# Fitting an antibody to Mycoplasma IF-1

How does an antibody grip a surface where charged and oily groups lie side by side? This site on Mycoplasma translation initiation factor IF-1 mixes lysines and glutamates with hydrophobic side chains across its strands and loops. A binder must cover the nonpolar parts while compensating polar groups for the water they lose.

All structures here are computed, and each mutation's effect is inferred from the modelled interface rather than measured.

The target: MSKDSSKFSLEGKVVKMVTAENVKVELSNKKVMDCHLAKKLKKYSSYILEGDPVIVEIDPYDLSKGKIIERIKVR

The starting antibody Fv: VH: EVQLVESGGGLVKPGGSLRLSCAASGFMFIIYDMHWVRQTPEKRLEWVATIEFIKNDKYFPDSVKGRFTISRDNAKNSLYLQMNSLRAEDTAVYYCARQNTGVTKYGIAGMDVWGQGTTVTVSS VL: DIVMTQTPLSLSVTPGQPASISCKSSQRLLDSLGYTRLNWYLQKPGQSPQLLIYYASNRFSGVPDRFSGSGSGTDFTLKISRVEAEDVGVYYCMQDDDYPYTFGGGTKVEIK

Here is the predicted structure of the unmutated complex.
Amino acid sequence: MSKDSSKFSLEGKVVKMVTAENVKVELSNKKVMDCHLAKKLKKYSSYILEGDPVIVEIDPYDLSKGKIIERIKVR
Amino acid sequence: EVQLVESGGGLVKPGGSLRLSCAASGFMFIIYDMHWVRQTPEKRLEWVATIEFIKNDKYFPDSVKGRFTISRDNAKNSLYLQMNSLRAEDTAVYYCARQNTGVTKYGIAGMDVWGQGTTVTVSS
Amino acid sequence: DIVMTQTPLSLSVTPGQPASISCKSSQRLLDSLGYTRLNWYLQKPGQSPQLLIYYASNRFSGVPDRFSGSGSGTDFTLKISRVEAEDVGVYYCMQDDDYPYTFGGGTKVEIK
Repeated sequence: MSKDSSKFSLEGKVVKMVTAENVKVELSNKKVMDCHLAKKLKKYSSYILEGDPVIVEIDPYDLSKGKIIERIKVR
Repeated sequence: EVQLVESGGGLVKPGGSLRLSCAASGFMFIIYDMHWVRQTPEKRLEWVATIEFIKNDKYFPDSVKGRFTISRDNAKNSLYLQMNSLRAEDTAVYYCARQNTGVTKYGIAGMDVWGQGTTVTVSS
Repeated sequence: DIVMTQTPLSLSVTPGQPASISCKSSQRLLDSLGYTRLNWYLQKPGQSPQLLIYYASNRFSGVPDRFSGSGSGTDFTLKISRVEAEDVGVYYCMQDDDYPYTFGGGTKVEIK
């Protein structure tokens, strides 16, 4: 399969939104990951706020930053 | 098959040092938080160390903080516990354990894989 | 530190009868994502612990449906609807909500 088949995703909560390239996301168990917004989300960066639930895509070959691929809609 | 195998336990005098190893196989080690959990002779389970896969952040309870260090070598699929200034109360069976990632959709569940354990005895 | 208190300390059960184990935490268990991070483990004689339940009530893969977890906040229960010989061992609750992670004192389940 493609290289992207090794990526996986985790649920998180935005704890600091500085820029589209500098977002701090708390994953389960209080761990904080440095993240950036996926390209398709960058035009909505003003709508992604602290406390928002998100899905973070993680590349096992580059653990230095996660990629926010989705904002989970509040029920 | 997913497997963890501990080694390096033994008999050591108080104040001594010991290094435990945990060999991982059958899974992508680099994406998992890893733990050391010990079981005392009274059969109590005590968490003693965690190393997170994000930034290799490390955590310890006060009982071992400053005396134990945890590390991982992702190229060798190996986890280590360096134990210094050992005390009689450190006598236990030491398990390495993997934090579940991805069995739940987007979630991190409990410790889903444990090794067989290695015995550490601290006595004069 | 979150103290985890289990009762009873031991339980002797006739095969086919139900069993119930209580676990109480000294603080509410709820992570920032809204999940109750309470786990149950079984340690069978001569074996390492194995995960039974996560998030207070979710059965881990391969765990028989006679095991069920319930509870929220500070009060949690593990039930075995019909105890079988293979269920003998020591059961531990554990929180991974906040460091330091802590285990309950254990409940020994035996067949009488």

H: and L: mark the binder's heavy and light chains; target residues have no prefix. Numbering is sequential along each chain, not an antibody scheme.

At the start, CDR-H1 rests on F8 and P60, CDR-H2 meets K31, and CDR-L1 covers E11 through K13. Each mutant is compared with the parent sequence, the best design so far.

## H:T101W

Would we expect to regret ordering H:T101W?

Result: Not really; predicted binding is about the same. In CDR-H3, threonine touches F8, whereas tryptophan lies against S28 and N29, with a backbone hydrogen bond to S28. The pose shifts, and K31 trades its salt bridge with H:D33 for bridges with H:E52 and H:D57. Gains and losses may cancel. The parent sequence stays.

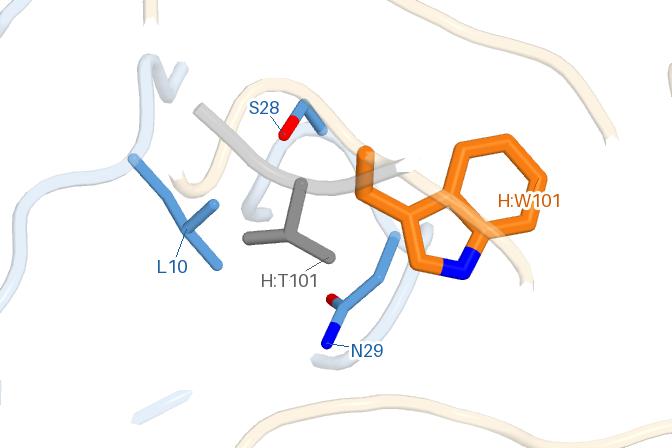
H:T101W near L10, S28 and N29, with the old binder laid onto the new pose, the old side chain gray, the new orange and the target blue. These views use one predicted model apiece and draw its polar contacts as dashes; the text counts only contacts that most of the models share.

## H:K58T and L:L33F

What do H:K58T and L:L33F together do to predicted binding?

Result: It becomes much weaker. H:K58 has no stable target contact, while L:L33 covers E11, G12 and K13. A rigid ring may fit poorly there, but the mutant cannot be placed reliably and neither mutation is isolated. We keep neither.

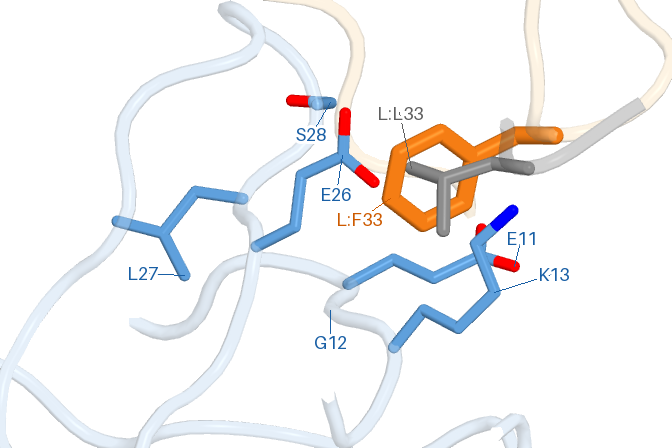
L:L33F with target E11 to K13 and E26 to S28.

## H:I31M and L:S32D

Are H:I31M and L:S32D likely to strengthen binding?

Result: No, they are predicted to weaken it greatly. In the parent, H:I31 nestles against F8 and P60, and L:S32 hydrogen-bonds to E26. Aspartate could repel E26, or flexible methionine could fit less snugly; without a dependable pose we cannot tell. Both are dropped.

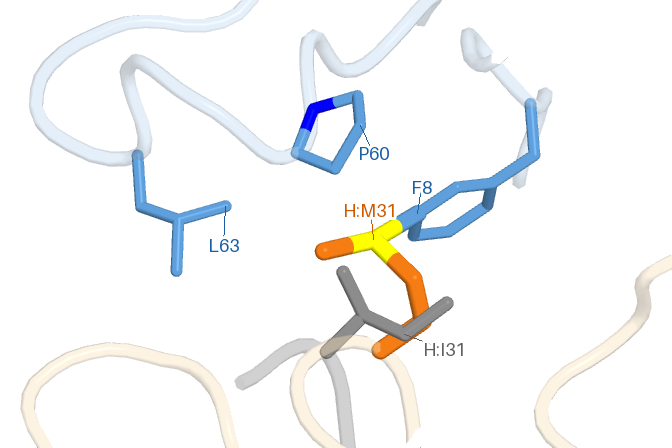
H:I31M with target F8, P60 and L63.

## L:D96R

Up, down or flat: predicted binding after L:D96R?

Result: Down, steeply. This CDR-L3 aspartate only grazes N29, and the mutant has no trustworthy pose, so contacts do not explain the loss. Perhaps reversing the charge disturbs the loop. Aspartate stays.

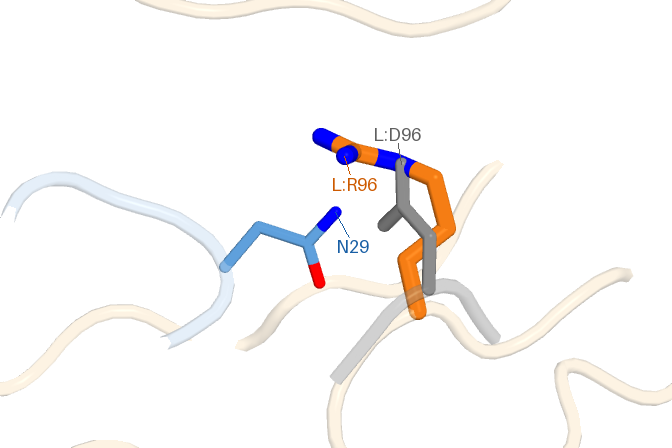
L:D96R near target N29, with the mutant laid onto the earlier design's pose.

## H:I30R

Is H:I30R a predicted upgrade or downgrade for binding?

Result: An upgrade. Isoleucine in CDR-H1 simply leans on P60. Arginine hydrogen-bonds to the P60 backbone and lies against Y61. Its long stem and donor-rich tip plausibly suit a loop offering both a ring and a carbonyl. This mutant becomes the parent sequence.

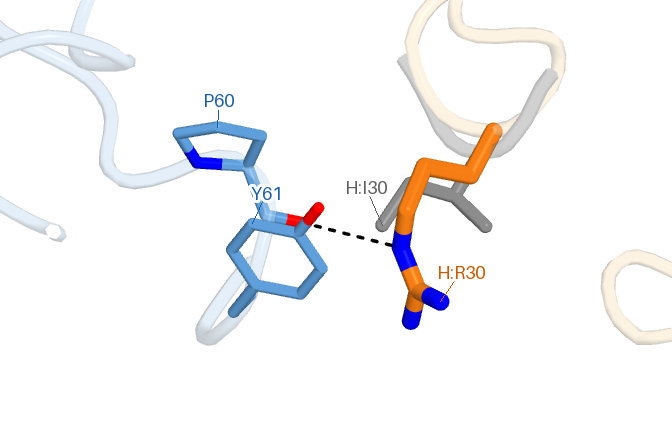
H:I30R with target P60 and Y61.

## H:E52D and H:I108R

Should we expect the target to be held less tightly after H:E52D and H:I108R?

Result: No, more tightly, by prediction. H:D52 keeps glutamate's contact with K31 and adds a salt bridge, while H:D33 switches from K31 to a hydrogen bond with N29. H:R108 gives up isoleucine's contact with L10 and finds no lasting partner; H:F53 now touches L10. The shorter acid is a tempting explanation, but this pair cannot separate the effects. Both enter the parent sequence.

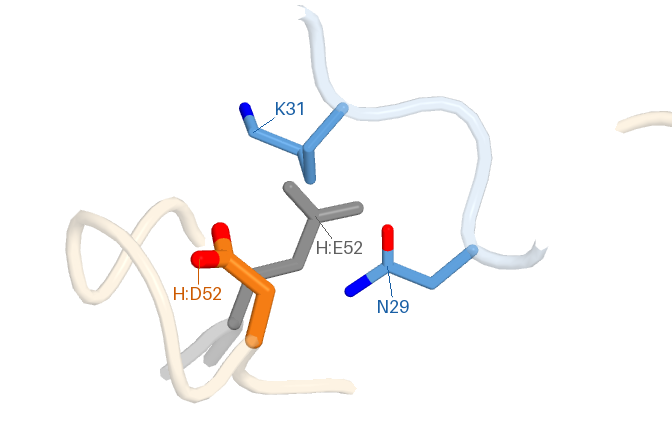
H:E52D with target N29 and K31.

## L:D98W

Would we expect to regret ordering L:D98W?

Result: Probably; modelled binding gets worse. Aspartate brushes K30, whereas tryptophan makes no consistent contact, and H:Y106 loses I55. Removing a negative charge near a lysine may cost some attraction. We keep aspartate.

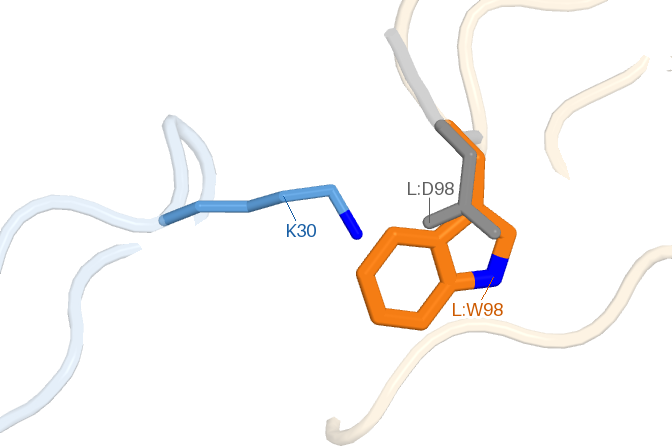
L:D98W with target K30.

## H:T101W and H:R108I

What consequence do H:T101W and H:R108I have for computed binding?

Result: Essentially none. Threonine only skims L10, while tryptophan settles against L10, S28 and N29. Neither residue at H:108 engages the target steadily, and H:I54 loses K31. Broader contact at one position need not improve the whole design. The parent sequence stands.

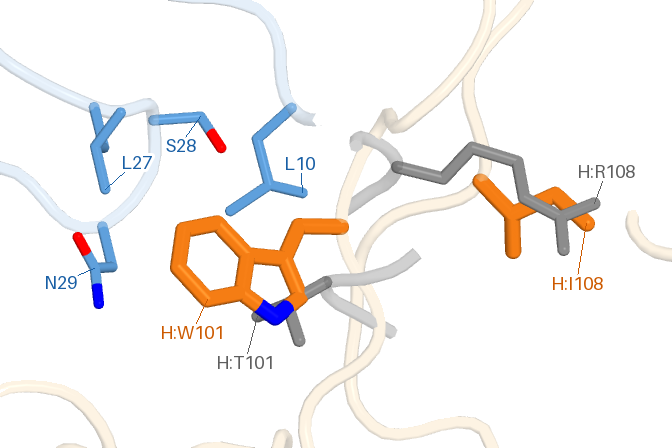
H:T101W and H:R108I with target L10, L27, S28 and N29.

## L:S32E

Is L:S32E likely to strengthen binding?

Result: No, the prediction is much weaker binding. Glutamate gains a salt bridge to K13 but presses against E26, where serine offers a hydrogen bond. Crowding like charges may outweigh the new bridge, which would also fit the mutant carrying L:S32D. Serine stays.

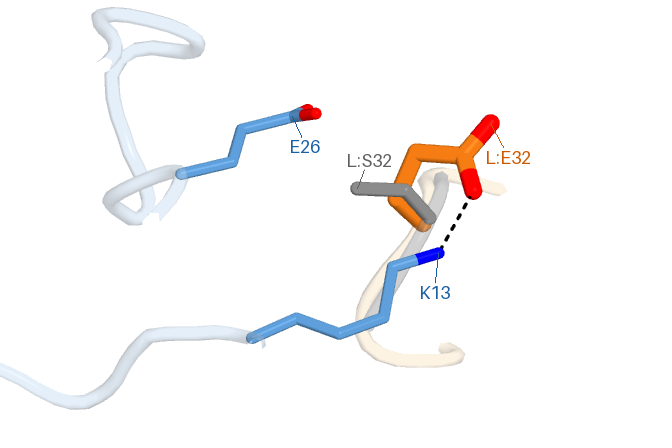
L:S32E with target K13 and E26.

## H:T101W and L:D97L

Up, down or flat: modelled binding after H:T101W and L:D97L?

Result: Up. Tryptophan replaces a glancing touch on L10 with packing against S28 and N29. L:L97 retains aspartate's backbone hydrogen bond to K30, and L:L33 now reaches P53. Earlier mutants with H:T101W are neutral, so leucine or the combination may matter, though the contacts do not show how. Both join the parent sequence.

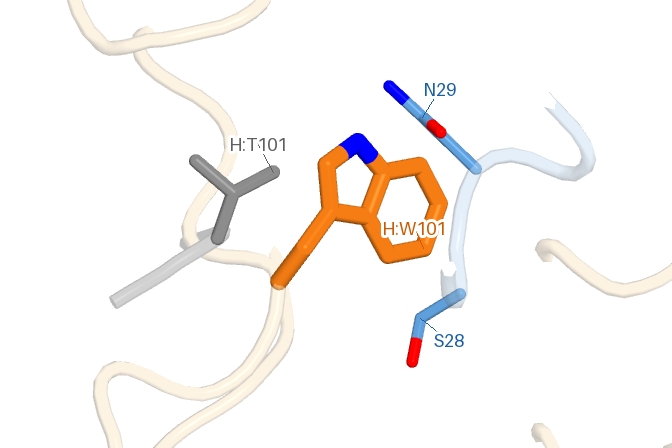
H:T101W with target S28 and N29.

## H:R30I

For predicted binding, is H:R30I an upgrade or a downgrade?

Result: A downgrade. Isoleucine still touches P60 and Y61, but its side chain cannot hydrogen-bond to the P60 backbone. That points to the bond as arginine's advantage, and arginine stays.

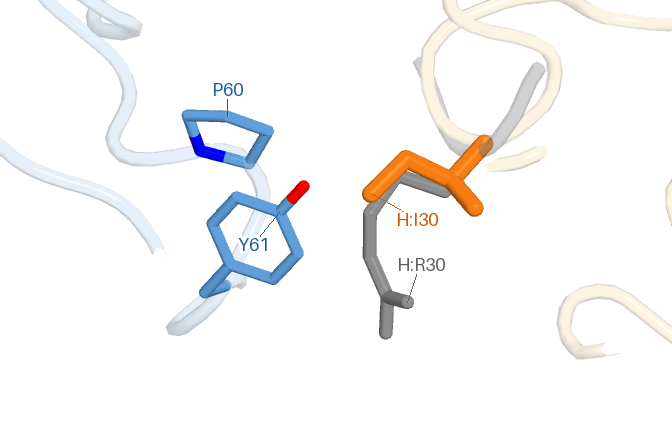
H:R30I with target P60 and Y61.

## L:L33Y

Will the modelled grip be looser after L:L33Y?

Result: Yes, far looser. Leucine covers E11, G12, K13 and P53. Tyrosine leaves E11 and P53, reaches L27 and S28, and hydrogen-bonds to the backbones of K13, E26 and L27. Those bonds apparently cannot repay the loss of leucine's fit. We keep leucine.

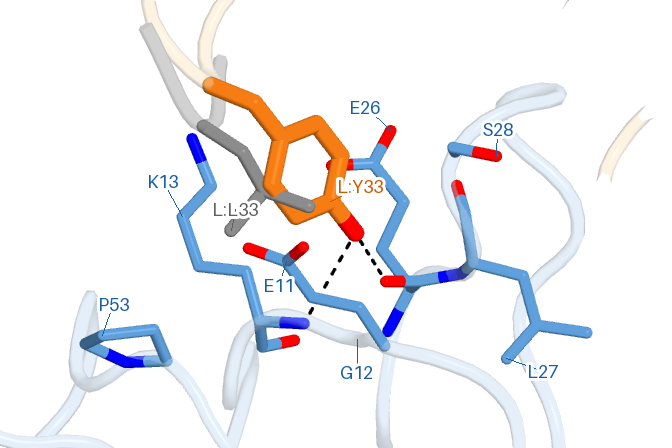
L:L33Y with target E11 to K13, E26 to S28, and P53.

## H:T104S and L:L33N

Would we expect to regret ordering H:T104S with L:L33N?

Result: Probably; predicted binding is far worse, and no reliable pose emerges. H:T104 only brushes L10, E11 and I55, so suspicion falls on putting polar asparagine into leucine's place over G12. The pair cannot prove that, and neither mutation is kept.

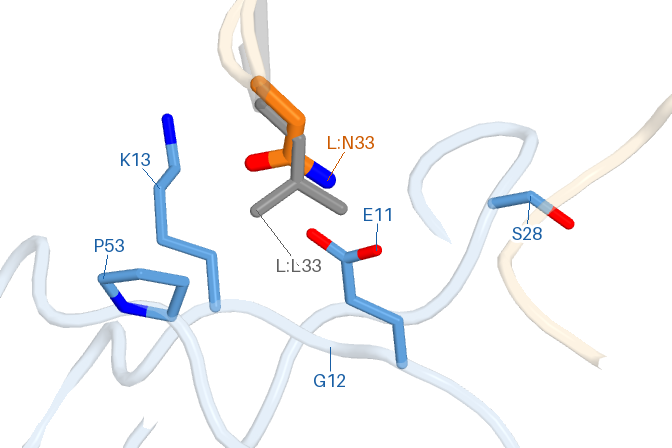
L:L33N with target E11 to K13, S28 and P53.

## L:L33W

What does L:L33W do to predicted binding?

Result: It becomes much weaker. Tryptophan still covers E11 through K13 but misses P53. Nearby, L:Y35 stops packing against E11, and L:R37 loses its hydrogen bond to the S28 backbone. The bulky ring seems to unsettle its neighbours, so leucine remains.

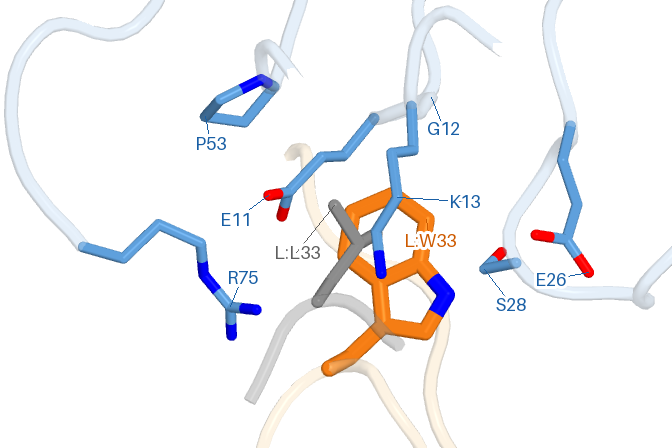
L:L33W with target E11 to K13, E26, S28, P53 and R75.

## H:R30G

Is H:R30G likely to strengthen binding?

Result: No, it is predicted to weaken it. Glycine forfeits the hydrogen bond and the packing against P60 and Y61, leaving a faint touch on L63. Like isoleucine, it lacks a side-chain donor, a plausible shared weakness. The parent sequence is unchanged.

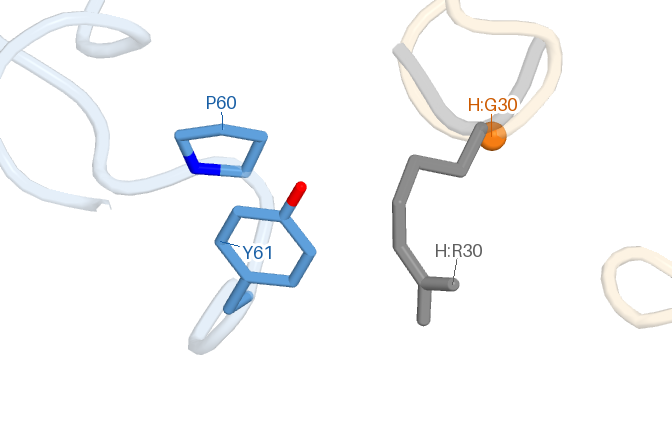
H:R30G with target P60 and Y61.

## L:S32E and L:L33I

Up, down or flat: computed binding after L:S32E and L:L33I?

Result: Far down. Here the parent's serine rests on K13, beside the leucine spanning E11 through K13 and P53; the mutant's placement is uncertain. Since L:S32E alone is very costly in an earlier parent, we cannot judge isoleucine separately. Both are set aside.

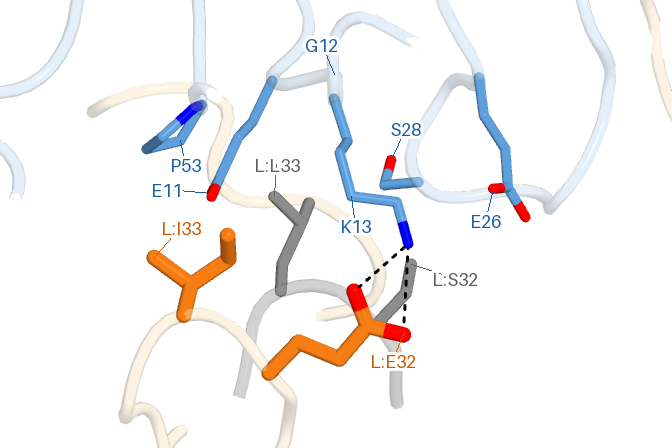
L:L33I and L:S32E with target E11 to K13, E26, S28 and P53.

## H:D52E

Is H:D52E a predicted upgrade or downgrade for binding?

Result: A large downgrade. Either acid forms a salt bridge with K31, but with glutamate H:D33 loses N29 and H:I54 loses L27. The extra methylene probably holds these neighbours out of position. This isolated reversal supports a role for H:E52D in the earlier gain, and aspartate stays.

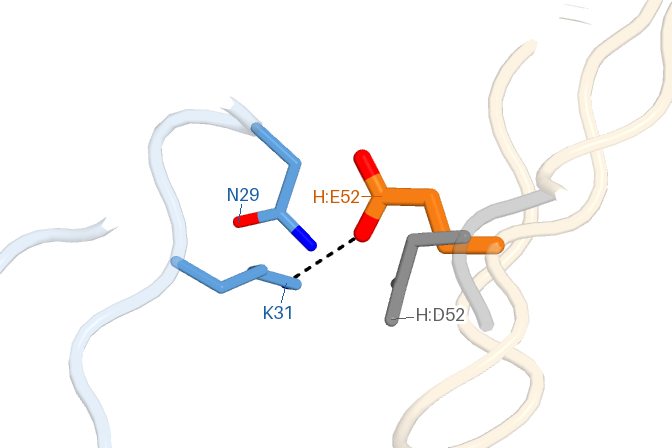
H:D52E with target N29 and K31.

## H:R30I and H:W101L

Should we expect the target to be held less tightly after H:R30I and H:W101L?

Result: Yes, much less tightly in the prediction. Isoleucine again loses the P60 hydrogen bond, while leucine touches L10 instead of S28 and N29. H:R30I alone costs less in this same parent, suggesting that tryptophan supplies something leucine cannot. Neither mutation is kept.

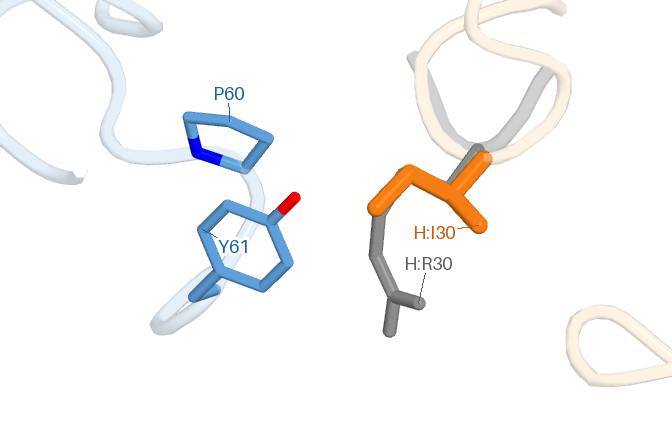
H:R30I with target P60 and Y61.

## What this target asks of a binder

The best design carries H:I30R, H:E52D, H:T101W, H:I108R and L:D97L. It is predicted to bind far better than the start, with a confidently modelled interface.

Its sequence: VH: EVQLVESGGGLVKPGGSLRLSCAASGFMFRIYDMHWVRQTPEKRLEWVATIDFIKNDKYFPDSVKGRFTISRDNAKNSLYLQMNSLRAEDTAVYYCARQNWGVTKYGRAGMDVWGQGTTVTVSS VL: DIVMTQTPLSLSVTPGQPASISCKSSQRLLDSLGYTRLNWYLQKPGQSPQLLIYYASNRFSGVPDRFSGSGSGTDFTLKISRVEAEDVGVYYCMQDLDYPYTFGGGTKVEIK

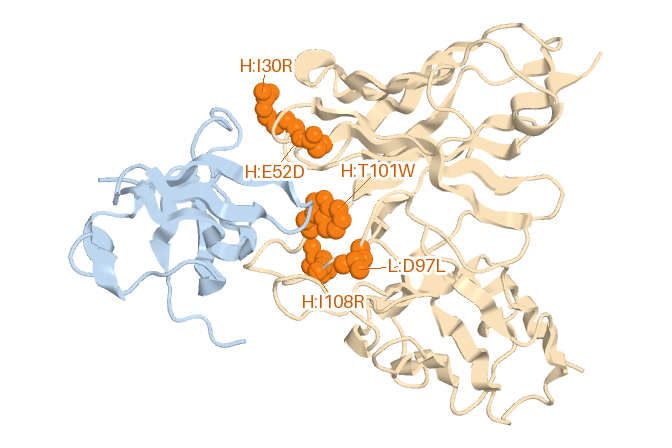
The whole final complex, target pale blue and binder pale orange, with side chains that differ from the start as orange spheres.

On the heavy chain, the predictions favor arginine at H:30 to reach the P60 backbone, and the short acid aspartate at H:52 to meet K31. H:D57 and H:Y59 also engage that lysine, while H:D33 hydrogen-bonds to N29 and the hydrophobic H:I31 and H:F53 cover F8. Tryptophan at H:101, over S28 and N29, is favored in the company of L:L97. H:R108 is carried along without separate evidence of benefit.

On the light chain, they favor small, neutral serine at L:32, leucine at L:33 over E11 through K13 and P53, and aspartate at L:98 beside K30. L:Y35 and L:R37 add hydrogen bonds to E11 and the S28 backbone.

The predictions argue against an acid at L:32, large aromatics at L:33 or L:98, arginine at L:96 and the longer acid at H:52. At this site, a new hydrogen bond or salt bridge appears to help only when the side chain making it also suits its neighbours.